# Mutating a minibinder against a bacterial peroxidase

The target is a bacterial peroxidase.

Target sequence: MPADRVMLDYCVKLTTQPAAMREGDVQKLREHGFDDTAISDIVQTAALFNYYDRLADGLGIDPEPGWDREAW

Starting binder sequence: MSKKEIFLKVIKYASVMVDDDTIDEVFDFMVEEIGKDFSKEEIEEYKKLFVRLARKAQRKAPDLPAPPLPLIKFNIRYKKEIFSQ

All structures and binding outcomes here are computed predictions, not measurements.

## Step 1: Ala66 to Arg

Binder Ala66, in a loop, only grazes target Tyr52. Carrying Arg here, the modelled complex appears about as stable as the starting one, so the starting design remains the current lead. Arg66 also just grazes Tyr52, so its extra length seems to find no partner.

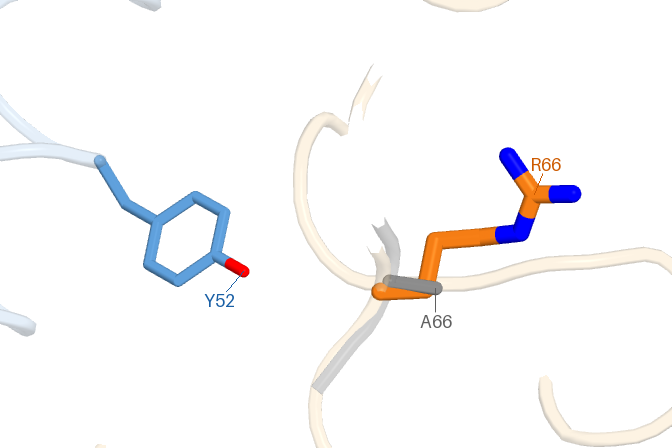
Ala66 to Arg, with the old side chain in gray, the new one in orange and target Tyr52 in blue. Here and below, any dashes link polar atoms that lie close in one sampled model; only those that persist from model to model count as bonds in the text.

## Step 2: Leu8 to Val, Val16 to Phe, Leu49 to Phe, Ile82 to Val

Binder Leu8 (helix 1) and Leu49 (helix 3) rest on target Pro63, Val16 (helix 1) on target Tyr52 and Ala56, and Ile82 (helix 4) on target Val12. Should all four mutations be made, recognition of the target is predicted to deteriorate.

Phe16 leaves Tyr52 and reaches target Leu55, Leu59 and Ile61, while Phe49 spreads along the target's Pro63 loop. Val82 keeps its contact, but Val8 loses Pro63. Disturbed packing along that loop may be the cost, though no single mutation can be blamed.

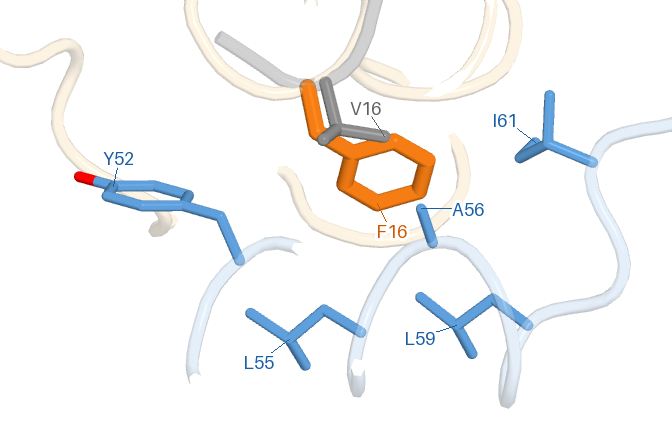
Val16 to Phe, with target Tyr52, Leu55, Ala56, Leu59 and Ile61.

## Step 3: Lys79 to Arg

Binder Lys79, on helix 4, forms a salt bridge with target Asp53. It is changed to Arg, and the predicted outcome for binding is a decline. The bridge survives, so the contacts do not explain the loss, but keeping the charge is evidently not enough.

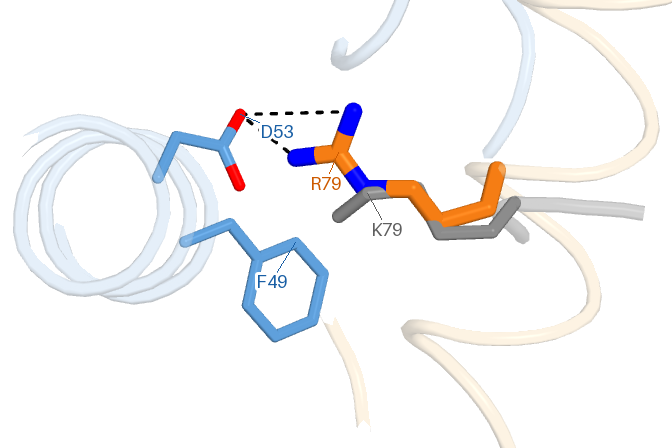
Lys79 to Arg, with target Phe49 and Asp53.

## Step 4: Lys12 to Ile, Ala57 to Tyr, Leu71 to Met, Glu81 to Val

Binder Lys12 (helix 1) pairs with target Asp57 and lies against Ala56, Ile61 and Pro63. Binder Glu81 (helix 4) pairs with target Arg5, while Ala57 and Leu71 make only glancing contacts. This variant, set against the current lead, is predicted to be a far weaker binder.

No reliable bound arrangement emerges, so new contacts cannot be read. Removing the charge pairs is a plausible cause, but the four effects cannot be separated.

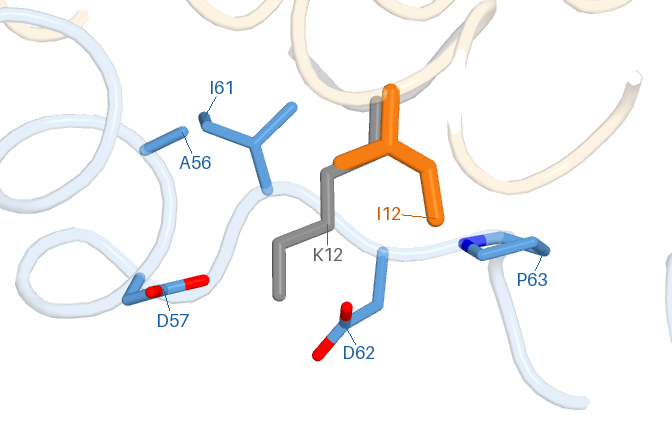
Lys12 to Ile, with target Ala56, Asp57, Ile61, Asp62 and Pro63.

## Step 5: Pro70 to Ser

Binder Pro70, on helix 4, has no lasting contact with the target. With Ser in its place, the computed complex appears about as stable as the current lead, and Pro stays. Ser70 makes no lasting contact either, which probably explains the indifference.

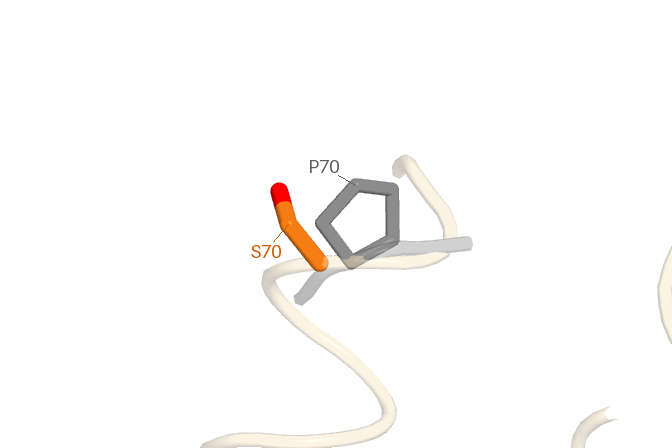
Pro70 to Ser, with no target residue near enough to draw.

## Step 6: Leu49 to His

Binder Leu49 sits against target Pro63. Should it become His, recognition is expected to deteriorate. His49 touches target Pro63 and Trp67, but binder Leu8 and Lys12 lose Pro63, and binder Leu53 loses target Asp62. A polar ring seems to suit this nonpolar patch less well than leucine does.

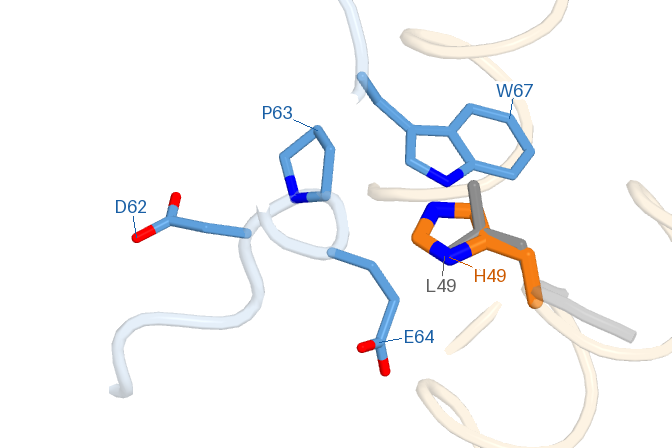
Leu49 to His, with target Asp62, Pro63, Glu64 and Trp67.

## Step 7: Glu81 to Tyr

Binder Glu81 bridges to target Arg5 and leans on target Leu8. It is changed to Tyr, and the predicted outcome is an improvement, making this the current lead.

Tyr81 keeps the Leu8 contact and hydrogen bonds to target Arg5 and Asp9. Giving up a salt bridge may pay because the ring offers more packing surface and brings no negative charge near Asp9.

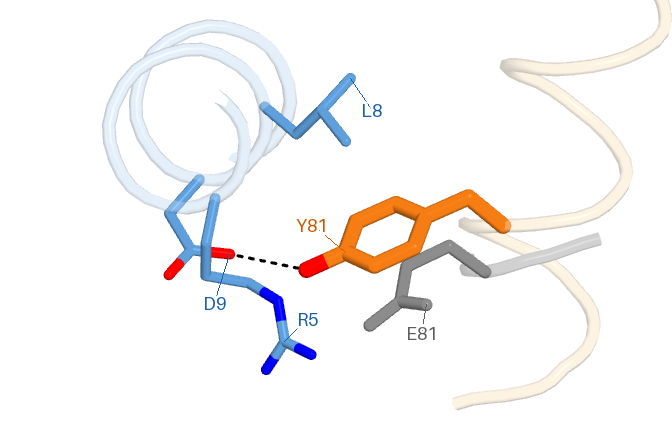
Glu81 to Tyr, with target Arg5, Leu8 and Asp9.

## Step 8: Glu45 to Arg

Binder Glu45, on helix 3, has no consistent partner on the target. The Arg45 variant, set against the current lead, is a stronger predicted binder, and Arg45 is carried forward with Tyr81.

Arg45 forms a salt bridge with target Glu70, and binder Lys12 gains one with target Asp62. Binder Leu8 moves from target Pro63 to Trp67. This target loop is rich in acidic residues, so the charge reversal probably turns repulsion into attraction.

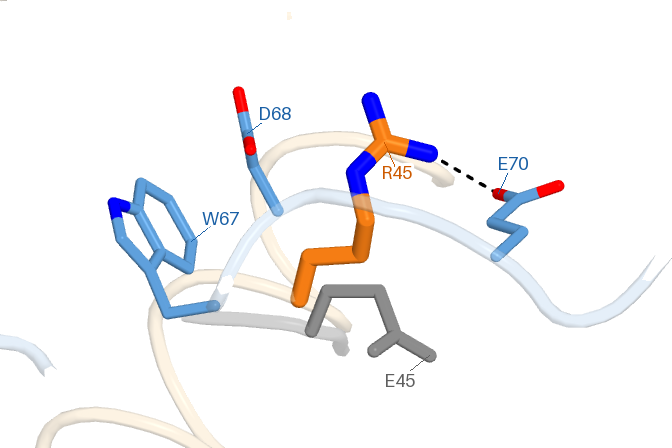
Glu45 to Arg, with target Trp67, Asp68 and Glu70.

## Step 9: Tyr78 to Leu

Binder Tyr78, on helix 4, contacts target Leu8, Cys11 and Phe49, and hydrogen bonds to Thr15 and the Cys11 backbone. Carrying Leu instead, the modelled complex appears about as stable as the current lead, which stays unchanged. Leu78 retains only the packing against Cys11 and Phe49, suggesting that the hydrogen bonds add little net benefit.

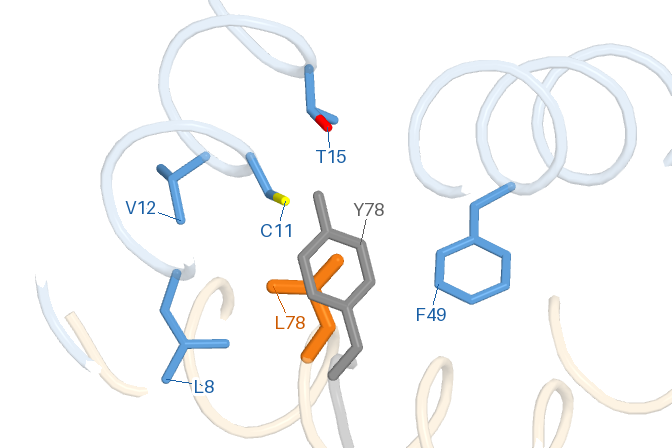
Tyr78 to Leu, with target Leu8, Cys11, Val12, Thr15 and Phe49.

## Step 10: Lys79 to Gln

Binder Lys79 still pairs with target Asp53. Should it become Gln, predicted recognition deteriorates sharply. The shorter, neutral Gln79 hardly reaches Asp53, and losing the salt bridge with no bond to replace it is the likely cause.

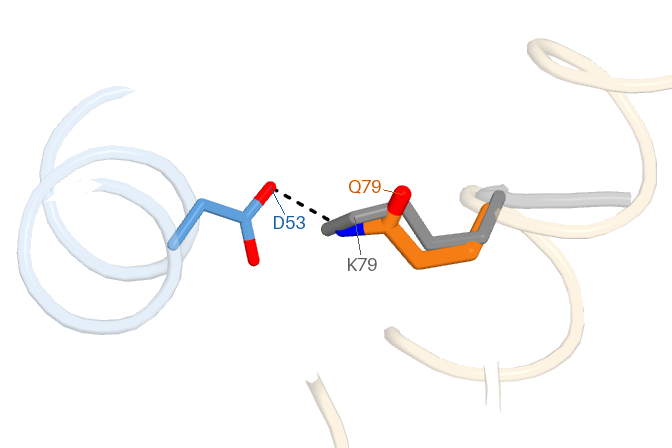
Lys79 to Gln, with target Asp53.

## Step 11: Glu41 to Asp

Binder Glu41, on helix 3, makes no persistent target contact. It is shortened to Asp, and the computed outcome is essentially no change, so Glu stays. Asp41 keeps the charge and likewise finds no partner, presumably leaving the target little to sense.

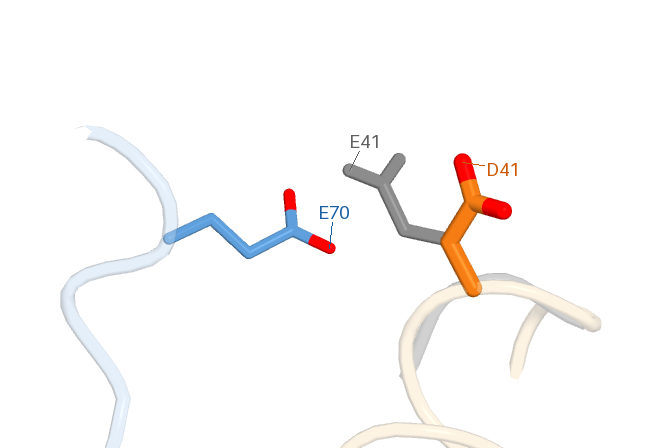
Glu41 to Asp, with target Glu70.

## Step 12: Tyr13 to Met, Pro65 to Phe, Ala66 to Ile, Tyr81 to Phe

Binder Tyr13 (helix 1) covers target Asp53, Ala56 and Asp57, hydrogen bonding to the last. In the binder's loop, the Pro65 backbone bonds to target Tyr52, which Ala66 brushes. Binder Tyr81 touches target Leu8 and Val12 and bonds to Asp9. Against the current lead, this variant is a far weaker predicted binder.

Met13 trades all of the tyrosine's contacts for target Phe49. Phe65 keeps the backbone bond, Ile66 holds no contact, and Phe81 keeps its packing without the Asp9 bond. Losing Tyr13 may be the main cost, though it is not tested alone.

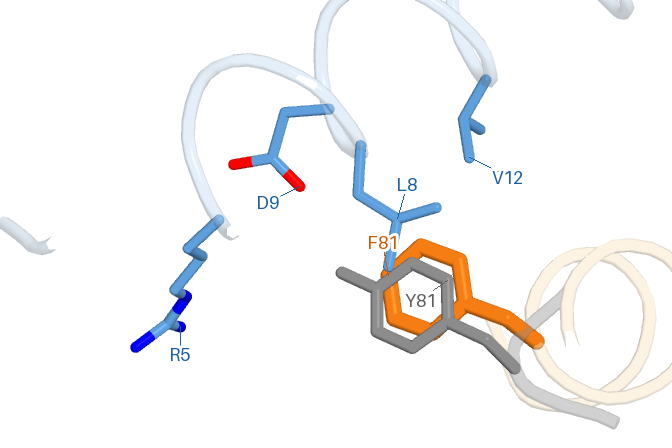
Tyr81 to Phe, with target Arg5, Leu8, Asp9 and Val12.

## Step 13: Leu53 to Ala, Pro67 to Val, Asn75 to Phe, Tyr81 to Glu

Binder Leu53 (helix 3) lies across target Ile61, Asp62 and Pro63. Binder Pro67 (loop) meets target Tyr52, Asn75 (helix 4) meets target Phe49, and Tyr81 meets target Leu8, Asp9 and Val12. Carrying these mutations, the modelled complex appears less stable than the current lead.

The binder shifts on the target. Val67 and Phe75 keep their predecessors' partners, but Ala53 only skims the target loop, and Glu81 regains Arg5 while sitting near the like charge of Asp9. Lost packing and repulsion could both contribute.

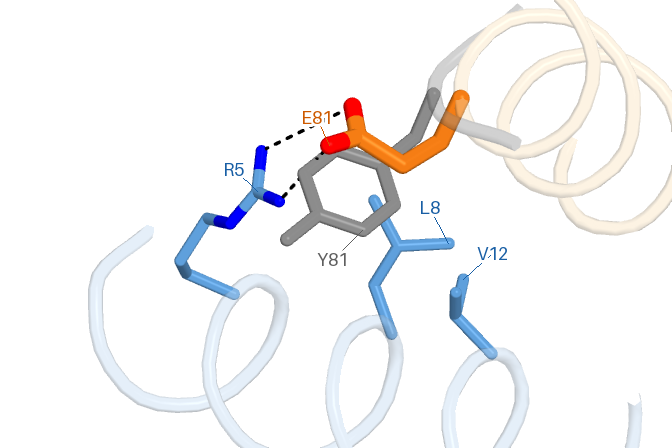
Tyr81 to Glu, with target Arg5, Leu8 and Val12 and the old binder overlaid on the new pose.

## Step 14: Tyr81 to Phe

Binder Tyr81 rests on target Leu8 and Val12 and hydrogen bonds to Asp9. Should it alone become Phe, recognition is predicted to continue about unaltered, and Tyr stays.

Phe81 keeps the packing and loses the bond, so the ring appears to matter more than the hydroxyl. This also suggests that the large loss in step 12 involves the other mutations.

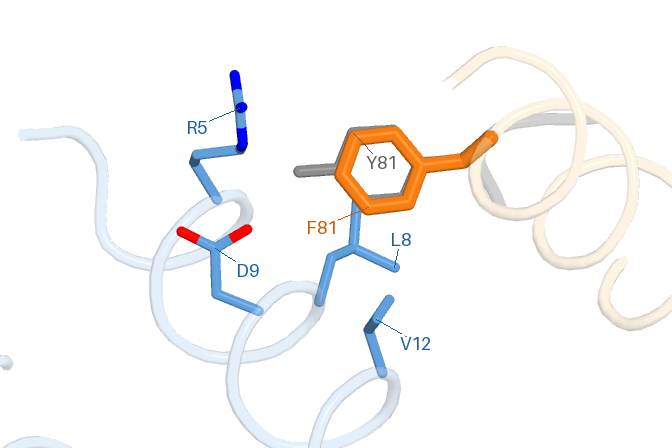
Tyr81 to Phe, with target Arg5, Leu8, Asp9 and Val12.

## Step 15: Leu8 to Pro, Met17 to Ile, Glu41 to Gln, Leu49 to Met

Binder Leu8 touches target Trp67, Met17 (helix 1) touches target Phe49 and Tyr52, and Leu49 touches target Pro63 and Trp67. Binder Glu41 has no regular partner. All four are changed, and the predicted outcome is a decline.

Met49 preserves its contacts and Gln41 gains none, while Pro8 scarcely reaches Trp67 and Ile17 loses Phe49. Thinner packing and proline's tendency to disrupt a helix are possible causes, neither one isolated.

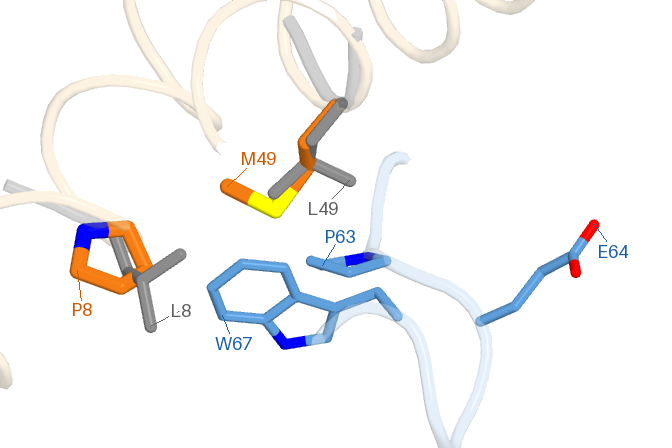
Leu49 to Met and Leu8 to Pro, with target Pro63, Glu64 and Trp67.

## Step 16: Lys40 to Glu, Asn75 to Phe, Tyr78 to Leu, Lys79 to Gln

Binder Lys40 (helix 3) has no stable target contact. On helix 4, Asn75 touches target Phe49, Tyr78 engages target Leu8, Cys11, Thr15 and Phe49, and Lys79 pairs with target Asp53. This variant is predicted to bind more strongly than the current lead and replaces it, carrying all four mutations forward.

Phe75 spreads over target Thr45, Leu48 and Phe49. Binder Leu78, Gln79 and Ile82 also contact Phe49, while binder Leu71 and Phe74 release it, and Glu40 stays unpaired. Gln79, so costly alone in step 10, now hydrogen bonds to Asp53. Repacking around Phe49 may position it for that bond, but the gain can be credited only to the combination.

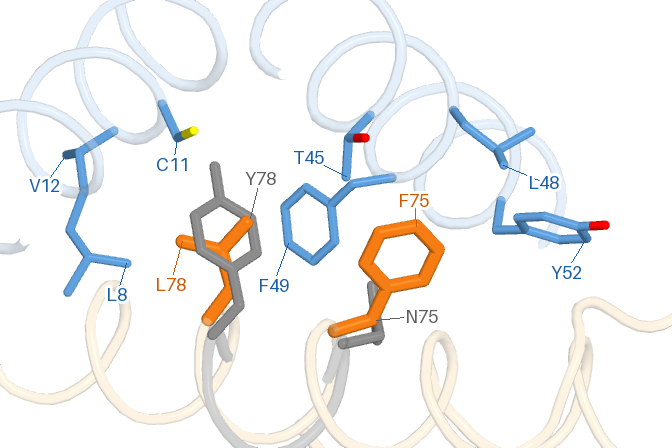
Tyr78 to Leu and Asn75 to Phe, with target residues including Cys11, Thr45, Leu48 and Phe49.

## Step 17: Leu49 to Glu

Binder Leu49 lies against target Pro63 and Trp67. Carrying Glu here, the computed complex appears less stable than the current lead. Glu49 keeps Trp67 and hydrogen bonds to the backbone of target Glu64, but loses Pro63 and approaches Glu64's negative charge. As with His, a polar group seems a poor fit, here probably compounded by repulsion.

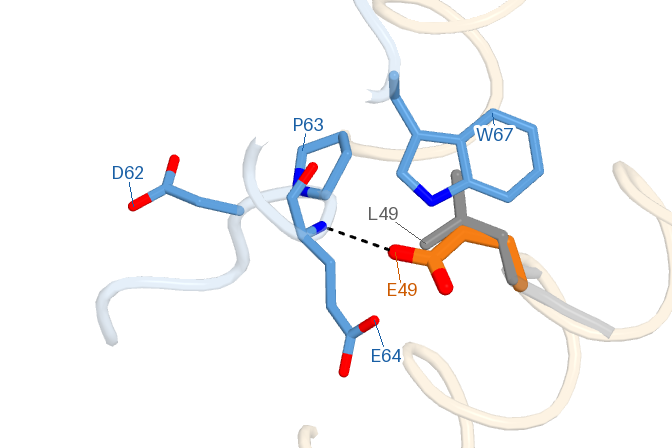
Leu49 to Glu, with target Asp62, Pro63, Glu64 and Trp67.

## Final design

The best design comes from step 16 and is predicted to bind far better than the start. It carries Lys40 to Glu, Glu45 to Arg, Asn75 to Phe, Tyr78 to Leu, Lys79 to Gln and Glu81 to Tyr.

Final binder sequence: MSKKEIFLKVIKYASVMVDDDTIDEVFDFMVEEIGKDFSEEEIERYKKLFVRLARKAQRKAPDLPAPPLPLIKFFIRLQKYIFSQ

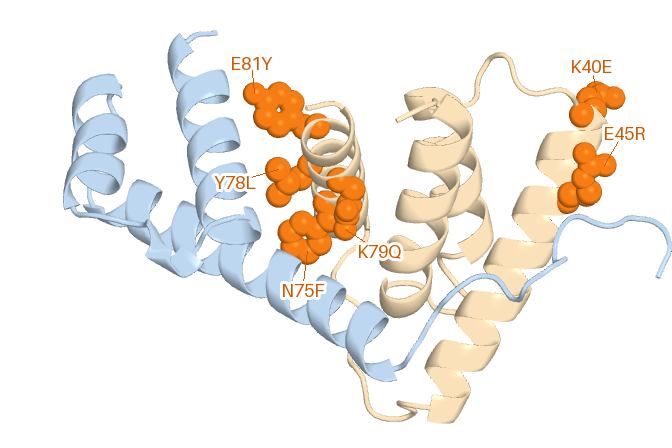
The final complex, with the target in pale blue, the binder in pale orange and the mutated side chains as orange spheres.

## What this target wants

On binder helix 4, the predictions favor nonpolar side chains at 75, 78 and 82 around target Phe49, and an aromatic ring at 81 against target Leu8 and Val12. Hydroxyls at 78 and 81 appear dispensable. Position 79 seems to need a well-placed polar partner for target Asp53: Lys rather than Arg in the original setting, or Gln alongside the other step 16 mutations.

Along the target's acidic loop, the predictions favor Arg at binder position 45, facing Glu70, and Leu at 49, against Pro63 and Trp67. Binder Lys12 and Tyr13 hold target Asp57, binder Leu53 covers target Ile61 to Pro63, and binder Val16, Met17, Leu64, Pro65 and Pro67 surround target Tyr52. These look worth keeping, though none is mutated alone.

The predictions disfavor His or Glu at binder position 49, an acid at 81 near target Asp9, and leaving position 79 without a bond to target Asp53.